# Reading an antibody interface on a DUF4926 domain

The target is a DUF4926 domain-containing protein from Planctomycetota. The binder is an antibody Fv, a VH and a VL domain. Every verdict on binding here is a computed judgement resting on a modelled interface, and the structures are computed too; nothing has been measured. Residues are numbered sequentially along each chain, not by an antibody scheme.

Target: MTPERIEQLKREYTGRRVLVDESRPELARLAGTPGRVVTVNFNGNALVQFEGRDASWHEIDPAYLKLEPSP

Starting design: VH: EVQLQQSGAELVKPGASVKISCKASGYTFTSGKMNWVKQSRGKSLEWIGYIDPGKGTTNYNQRFKGKATLTVDKSSSTAYIQLNSLTSEDSAVYYCARNGLGNMSVMAYWGQGTSVTVSS VL: DIVMTQTTSSLSASLGDRVTISCRASQDVDVDFNWYQQKPDGTVKLLLYYVKQLQSGVPSRFSGSGSGTDYSLTISNLEPEDIATYYCQQQNSYPWTFGGGTKLEIK

The starting antibody sits over a patch of strands and loops on the target, with one contact to a helix. In VH, Ser105 of CDR-H3 packs against the target's Phe42 and hydrogen-bonds to Asn43 and Glu59. VL supplies the rest. In CDR-L1, Asp30 forms a salt bridge with the target's Lys10, Val31 packs on Thr39, and Asp32 packs on Phe42. In CDR-L2, Tyr50 hydrogen-bonds to Asn41 and Glu59 while packing on Leu47 and Trp57; Lys52 and Gln53 also lie against Trp57. In CDR-L3, Tyr94 and Trp96 rest on Phe42.

## CDR-L3 over the target's Phe42

The first variant carries VL Trp96Leu, and in silico it performs about level with the baseline, which stays as it was. Trp96 packs on the target's Phe42; Leu96 makes no steady contact, and VH Ser105 loses its packing on Phe42 as well. Since the prediction hardly moves, the aromatic contact at 96 probably contributes little.

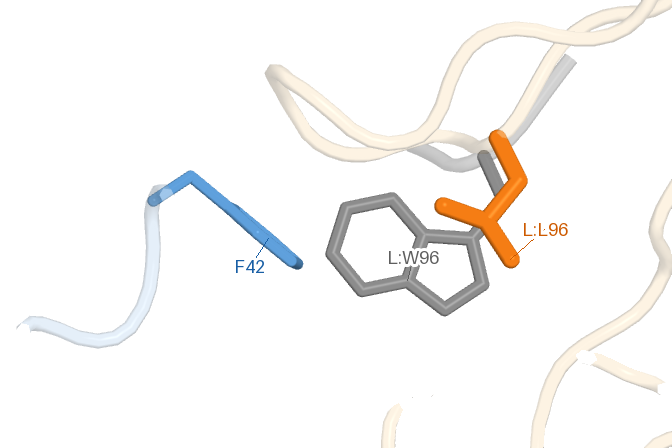
VL Trp96Leu beside the target's Phe42, with the old side chain in gray, the new one in orange and the target in blue. Throughout, dashed lines are the polar contacts of just the one model drawn; the text counts only contacts that most of the models share.

## CDR-L1 and CDR-L2 around Trp57

VL Tyr50Met is a far poorer predicted binder, so the baseline is unchanged. Tyr50 both hydrogen-bonds to the target's Asn41 and Glu59 and packs on Leu47 and Trp57. The model finds no reliable placement for the variant, so there are no new contacts to read. The likely problem is that methionine offers bulk but neither an aromatic ring nor a hydroxyl.

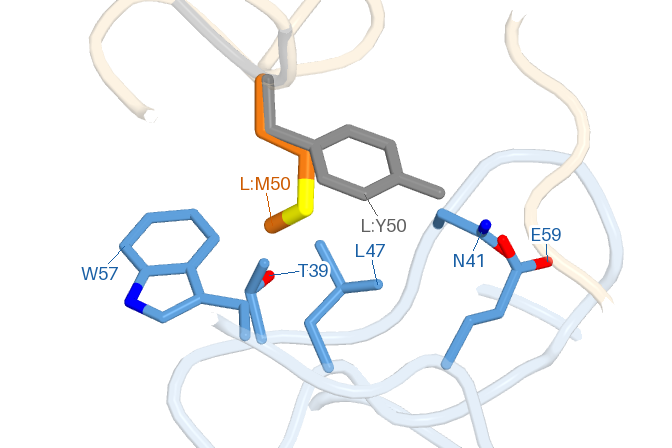
VL Tyr50Met, laid onto the earlier design's pose, with the target's Thr39, Asn41, Leu47, Trp57 and Glu59.

Next comes VL Val31Ser + Asp32Gly + Tyr49Phe + Tyr50Phe, which is predicted to destabilize the complex severely; it is set aside. Before the change, Val31 packs on the target's Thr39, Asp32 on Phe42, and Tyr49, a framework residue just before CDR-L2, lightly touches Ser56 and Trp57. Phe50 keeps the ring of Tyr50 but loses its hydroxyl. That loss may matter, though four mutations arrive together, the modelled pose is untrustworthy, and no single one can be blamed.

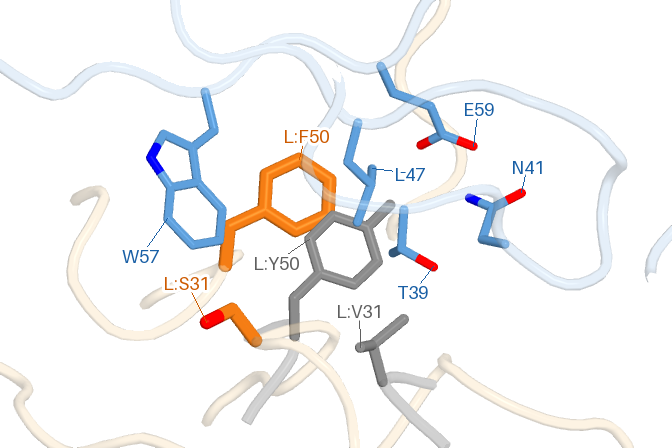
VL Tyr50Phe and Val31Ser near the target's Thr39, Asn41, Leu47, Trp57 and Glu59.

VL Gln53Thr underperforms the baseline in silico and is not carried forward. The side chain of Gln53 hydrogen-bonds to the backbone of the target's Trp57 and packs on that residue. Threonine is also polar but shorter, so it may not reach as well; without a dependable pose, that remains an inference.

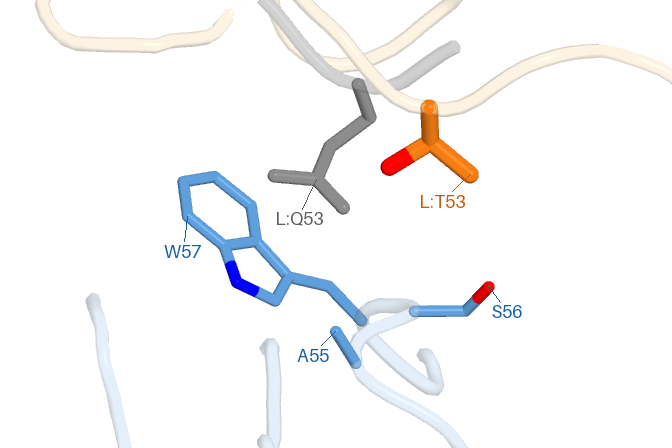
VL Gln53Thr near the target's Ala55, Ser56 and Trp57.

VL Tyr50His is expected to reduce affinity, and the baseline holds. Here the substitute is aromatic and polar, yet smaller than tyrosine and without its hydroxyl. That partial resemblance may not be enough to replace Tyr50's combined polar and packing role against the target's Asn41, Glu59, Leu47 and Trp57. Again, the model gives no firm placement to check.

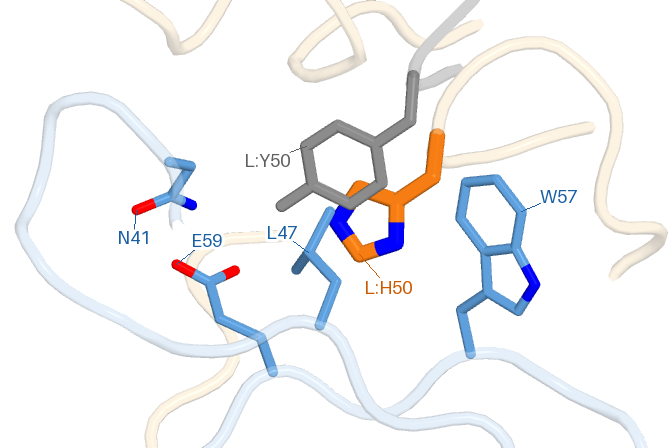
VL Tyr50His with the target's Asn41, Leu47, Trp57 and Glu59.

## The framework edge beside CDR-L2

VL Tyr49Arg outperforms the baseline in silico and becomes the new baseline. Arg49 touches the target's Ser56 and Trp57 only lightly, just as Tyr49 does, and VL Tyr50 loses its hydrogen bond to Asn41. The listed contacts do not explain the gain.

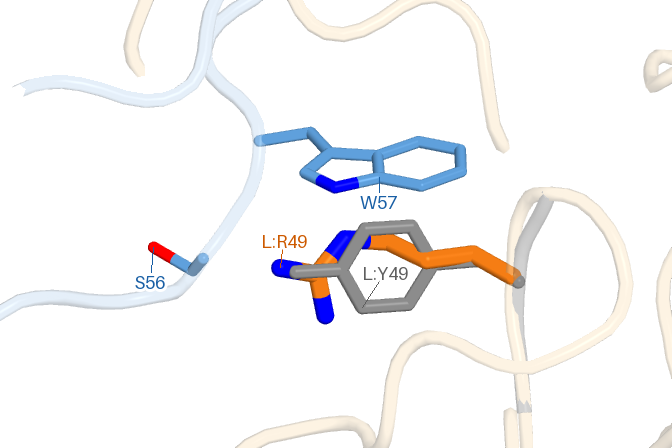
VL Tyr49Arg beside the target's Ser56 and Trp57.

## CDR-L2 with its CDR-L3 and CDR-H3 neighbors

On this new background, VL Tyr50Pro is a far poorer predicted binder and is dropped. Tyr50 still packs on the target's Leu47 and Trp57 and hydrogen-bonds to Glu59. Proline is small and has neither ring aromaticity nor a side-chain hydroxyl, which probably leaves those roles unfilled. No confident arrangement of the variant emerges.

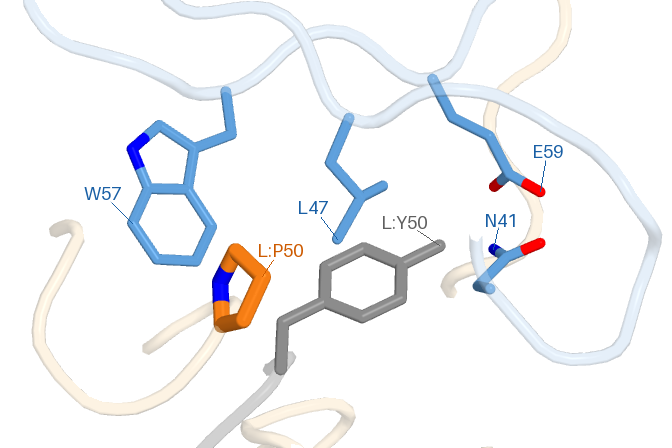
VL Tyr50Pro near the target's Asn41, Leu47, Trp57 and Glu59.

VL Gln53Val + Tyr94Asn is expected to reduce affinity greatly, so the baseline remains. Valine cannot make a side-chain hydrogen bond like the one Gln53 forms with the backbone of the target's Trp57, a plausible source of trouble. Tyr94 makes only slight contact with Phe42 at this stage, but its change to asparagine comes in the same variant, so the two effects cannot be separated. The new pose is too uncertain to help.

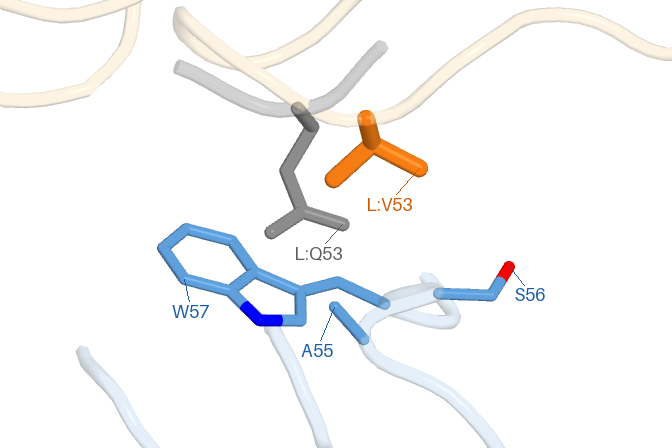
VL Gln53Val with the target's Ala55, Ser56 and Trp57.

The following variant combines VH Asn103Ser with VL Tyr50Met + Gln53Leu + Tyr94Trp, and it underperforms the baseline by a wide margin in silico. It goes no further. Two polar contacts are at stake in CDR-L2: Tyr50 with the target's Glu59, and Gln53 with the backbone of Trp57. Met50 and Leu53 are both hydrophobic and cannot replace them through their side chains, which may contribute. VH Asn103 and VL Tyr94 make only light contacts beforehand, and the model leaves the variant's own contacts unresolved.

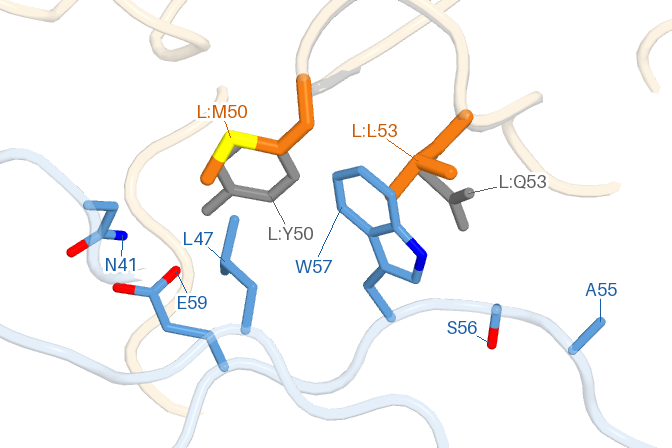
VL Tyr50Met and Gln53Leu, laid onto the earlier design's pose, with the target's Asn41, Leu47, Ala55, Ser56, Trp57 and Glu59.

VH Met104Arg + Val106Ala with VL Tyr94Pro + Trp96Leu is predicted to destabilize the complex strongly, and the baseline stands. Met104 lightly touches the target's Trp57 and Glu59, Val106 has no steady contact, and Tyr94 and Trp96 both face Phe42. Replacing both aromatic residues removes two rings from that side, which may hurt, but the mix of mutations and the lack of a trustworthy pose leave the cause open.

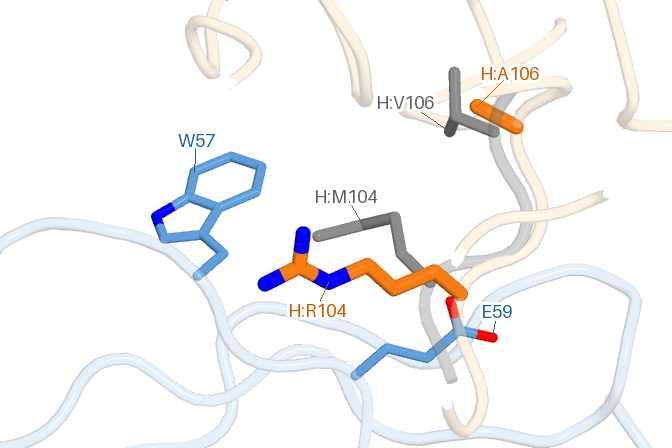
VH Met104Arg and Val106Ala near the target's Trp57 and Glu59.

VL Tyr50Leu is a far poorer predicted binder and is not kept. Leucine is hydrophobic, so it could in principle pack near the target's Leu47 and Trp57, but it has no hydroxyl for a hydrogen bond to Glu59. Losing that polar ability, along with the aromatic ring, is the likely cost, although the variant's placement is not reliable enough to confirm it.

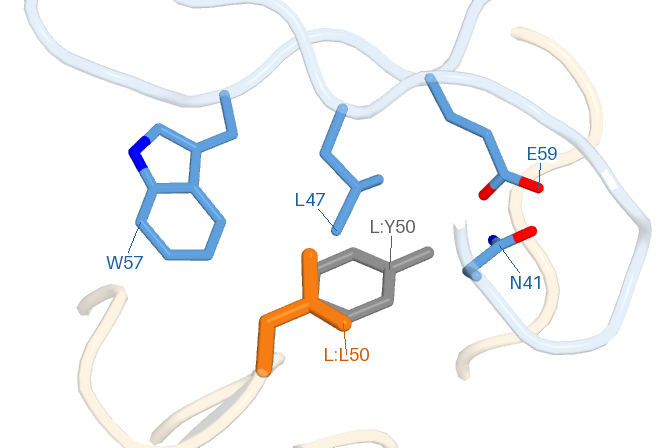
VL Tyr50Leu, laid onto the earlier design's pose, with the target's Asn41, Leu47, Trp57 and Glu59.

## The tip of CDR-H3 along His58 and Glu59

VH Gly102Gln + Asn103Ile is predicted to stabilize the complex and becomes the baseline. Gly102, which has no side chain, only grazes the target's Glu59. Gln102 hydrogen-bonds through its side chain to the backbone of Trp57, packs on His58, and pairs backbone to backbone with Glu59. Ile103 makes only light contact with Trp57 and Glu59. Nearby, VH Met104 gains packing and a backbone hydrogen bond to Glu59, and VL Tyr50 regains its bond to Asn41. The new polar side chain at 102 is the likeliest contributor, but the two mutations are not tested apart.

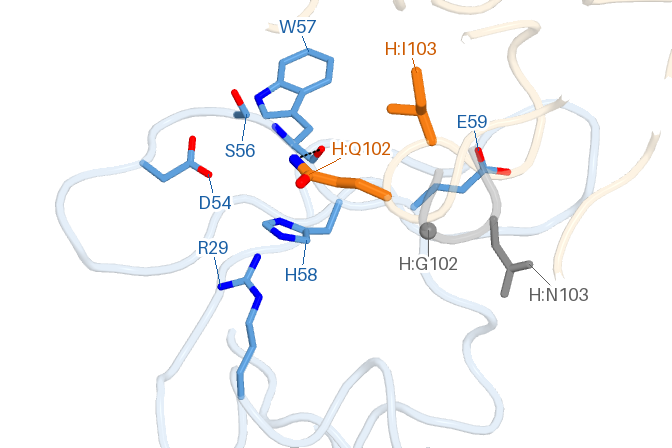
VH Gly102Gln and Asn103Ile near the target's Arg29, Asp54, Ser56, Trp57, His58 and Glu59.

VH Met104Pro with VL Ser93Gly is expected to enhance affinity, and it too is carried forward. Pro104 keeps the packing on the target's Glu59 but not Met104's backbone hydrogen bond. VH Gln102 gains a hydrogen bond to Ser56, while VH Ser105 and VL Gln91 lose packing on Phe42. Gly93 now brushes Phe42. The extra polar contact at Gln102 may offset the losses, but the credit cannot be divided between the mutations.

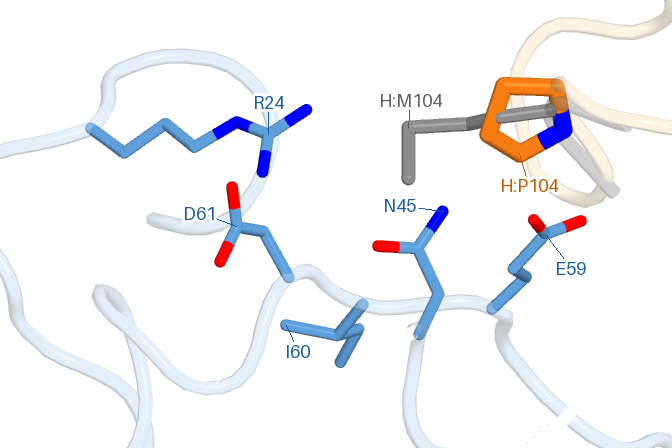
VH Met104Pro near the target's Arg24, Asn45, Glu59, Ile60 and Asp61.

## CDR-L1 and the VL loops revisited

VL Asp30Glu + Arg49Tyr + Asn92Gly + Trp96Leu outperforms the baseline in silico and replaces it. Glu30 preserves the salt bridge to the target's Lys10, as its negative charge allows, but also lies near the like-charged Glu7. Position 49 returns to tyrosine with the same light contacts, Gly92 still brushes Phe42, and Leu96 has no steady contact. Packing by VL Lys52 on Trp57 and by Gln53 on Ser56 disappears. The contacts alone do not account for the gain.

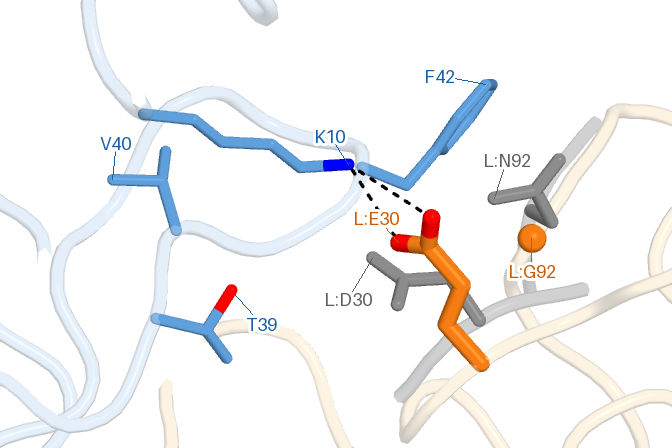
VL Asp30Glu and Asn92Gly near the target's Lys10, Thr39, Val40 and Phe42.

VH Pro104Arg underperforms the baseline in silico, so Pro104 stays. Arg104 gains a backbone hydrogen bond to the target's Glu59 but loses Pro104's packing there. No salt bridge appears, despite the opposite charges. A long, charged side chain is probably a poorer fit here than compact proline.

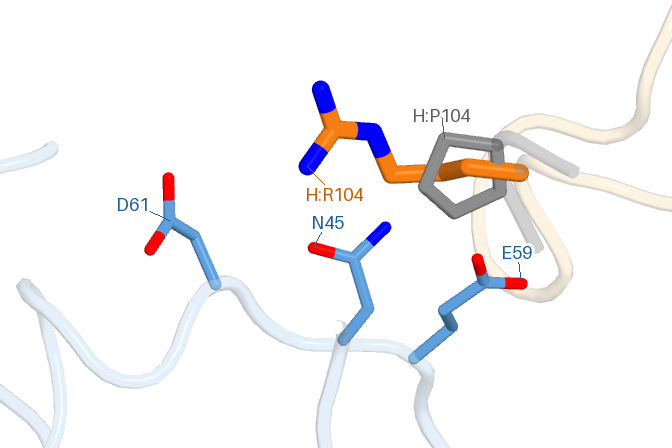
VH Pro104Arg near the target's Asn45, Glu59 and Asp61.

VL Tyr49Leu + Gly93Ser is a poorer predicted binder, and the baseline is retained. Leu49 loses even the light touch that Tyr49 has on the target's Ser56 and Trp57. Ser93 still only brushes Phe42, while VL Gln91 regains packing on it. Loss of the larger aromatic side chain at 49 may matter, but the serine change is not isolated.

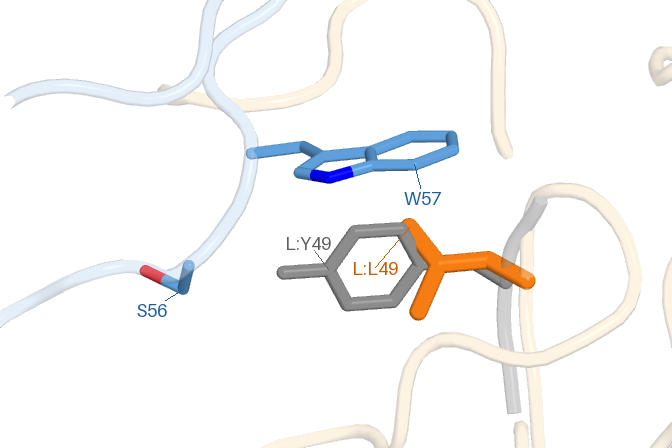
VL Tyr49Leu beside the target's Ser56 and Trp57.

VH Ile103Phe + Pro104Leu with VL Val31Lys + Asp32Glu is predicted to destabilize the complex severely, and it is rejected. In the baseline, Val31 packs on the target's Thr39 and Trp57, while Asp32 packs on Asn41 and Phe42 and hydrogen-bonds to the backbone of Phe42. Putting a charged lysine in place of hydrophobic Val31 is one plausible fault. With four mutations and no dependable pose, it cannot be singled out.

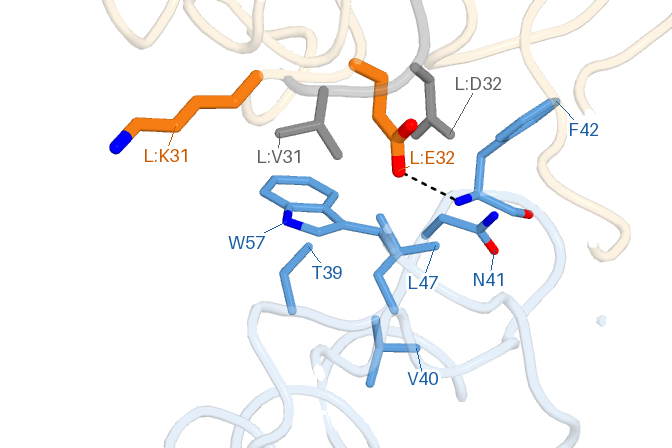
VL Asp32Glu and Val31Lys near the target's Thr39, Val40, Asn41, Phe42, Leu47 and Trp57.

## The best predicted design

The overall best is the baseline that carries VH Gly102Gln + Asn103Ile + Met104Pro and VL Asp30Glu + Asn92Gly + Ser93Gly + Trp96Leu, with VL position 49 back at its original tyrosine. It is a far better predicted binder than the starting design, and its modelled interface is confident.

Final design: VH: EVQLQQSGAELVKPGASVKISCKASGYTFTSGKMNWVKQSRGKSLEWIGYIDPGKGTTNYNQRFKGKATLTVDKSSSTAYIQLNSLTSEDSAVYYCARNGLQIPSVMAYWGQGTSVTVSS VL: DIVMTQTTSSLSASLGDRVTISCRASQDVEVDFNWYQQKPDGTVKLLLYYVKQLQSGVPSRFSGSGSGTDYSLTISNLEPEDIATYYCQQQGGYPLTFGGGTKLEIK

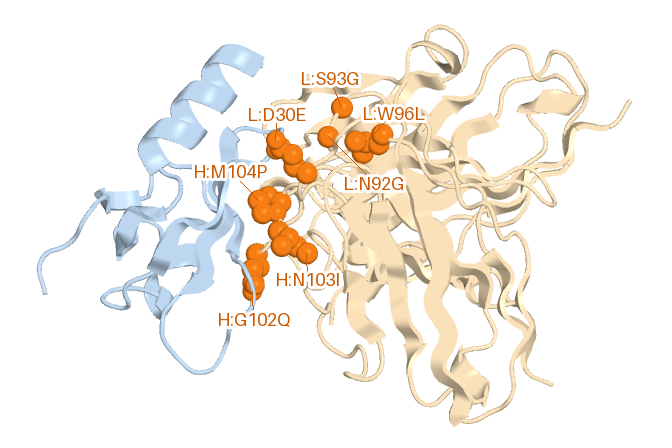
The whole final complex, with the target in pale blue, the binder in pale orange and the side chains that differ from the start as orange spheres.

## What this target wants from a binder

The predictions favor a tyrosine at VL 50 above all. It joins aromatic packing on the target's Leu47 and Trp57 to hydrogen bonds with Asn41 and Glu59. Methionine, leucine, proline and histidine each fare worse alone, histidine less severely than the others. Phenylalanine fails only in a group, so its own effect is unknown.

At VL 53, they favor glutamine, long and polar enough to reach the backbone of Trp57. Threonine alone is worse; valine and leucine appear only in losing combinations.

On CDR-H3, a polar, reaching side chain at VH 102 looks useful beside Ser56, Trp57 and His58, though glutamine arrives with Ile103. At VH 104, compact proline is favored over arginine in the direct comparison; its advantage over methionine is tied to VL Ser93Gly.

In CDR-L1, an acidic residue at VL 30 suits Lys10, but whether glutamate improves on aspartate is unresolved. Keeping Val31 and Asp32 is prudent, since changes there appear only in losing groups. VL 96 tolerates leucine, while VL 49 gives no simple rule: arginine helps in one background, yet tyrosine returns in a better combination.

The main things to avoid are trading Tyr50 for a side chain that lacks its ring or hydroxyl, shortening Gln53, and placing arginine at VH 104.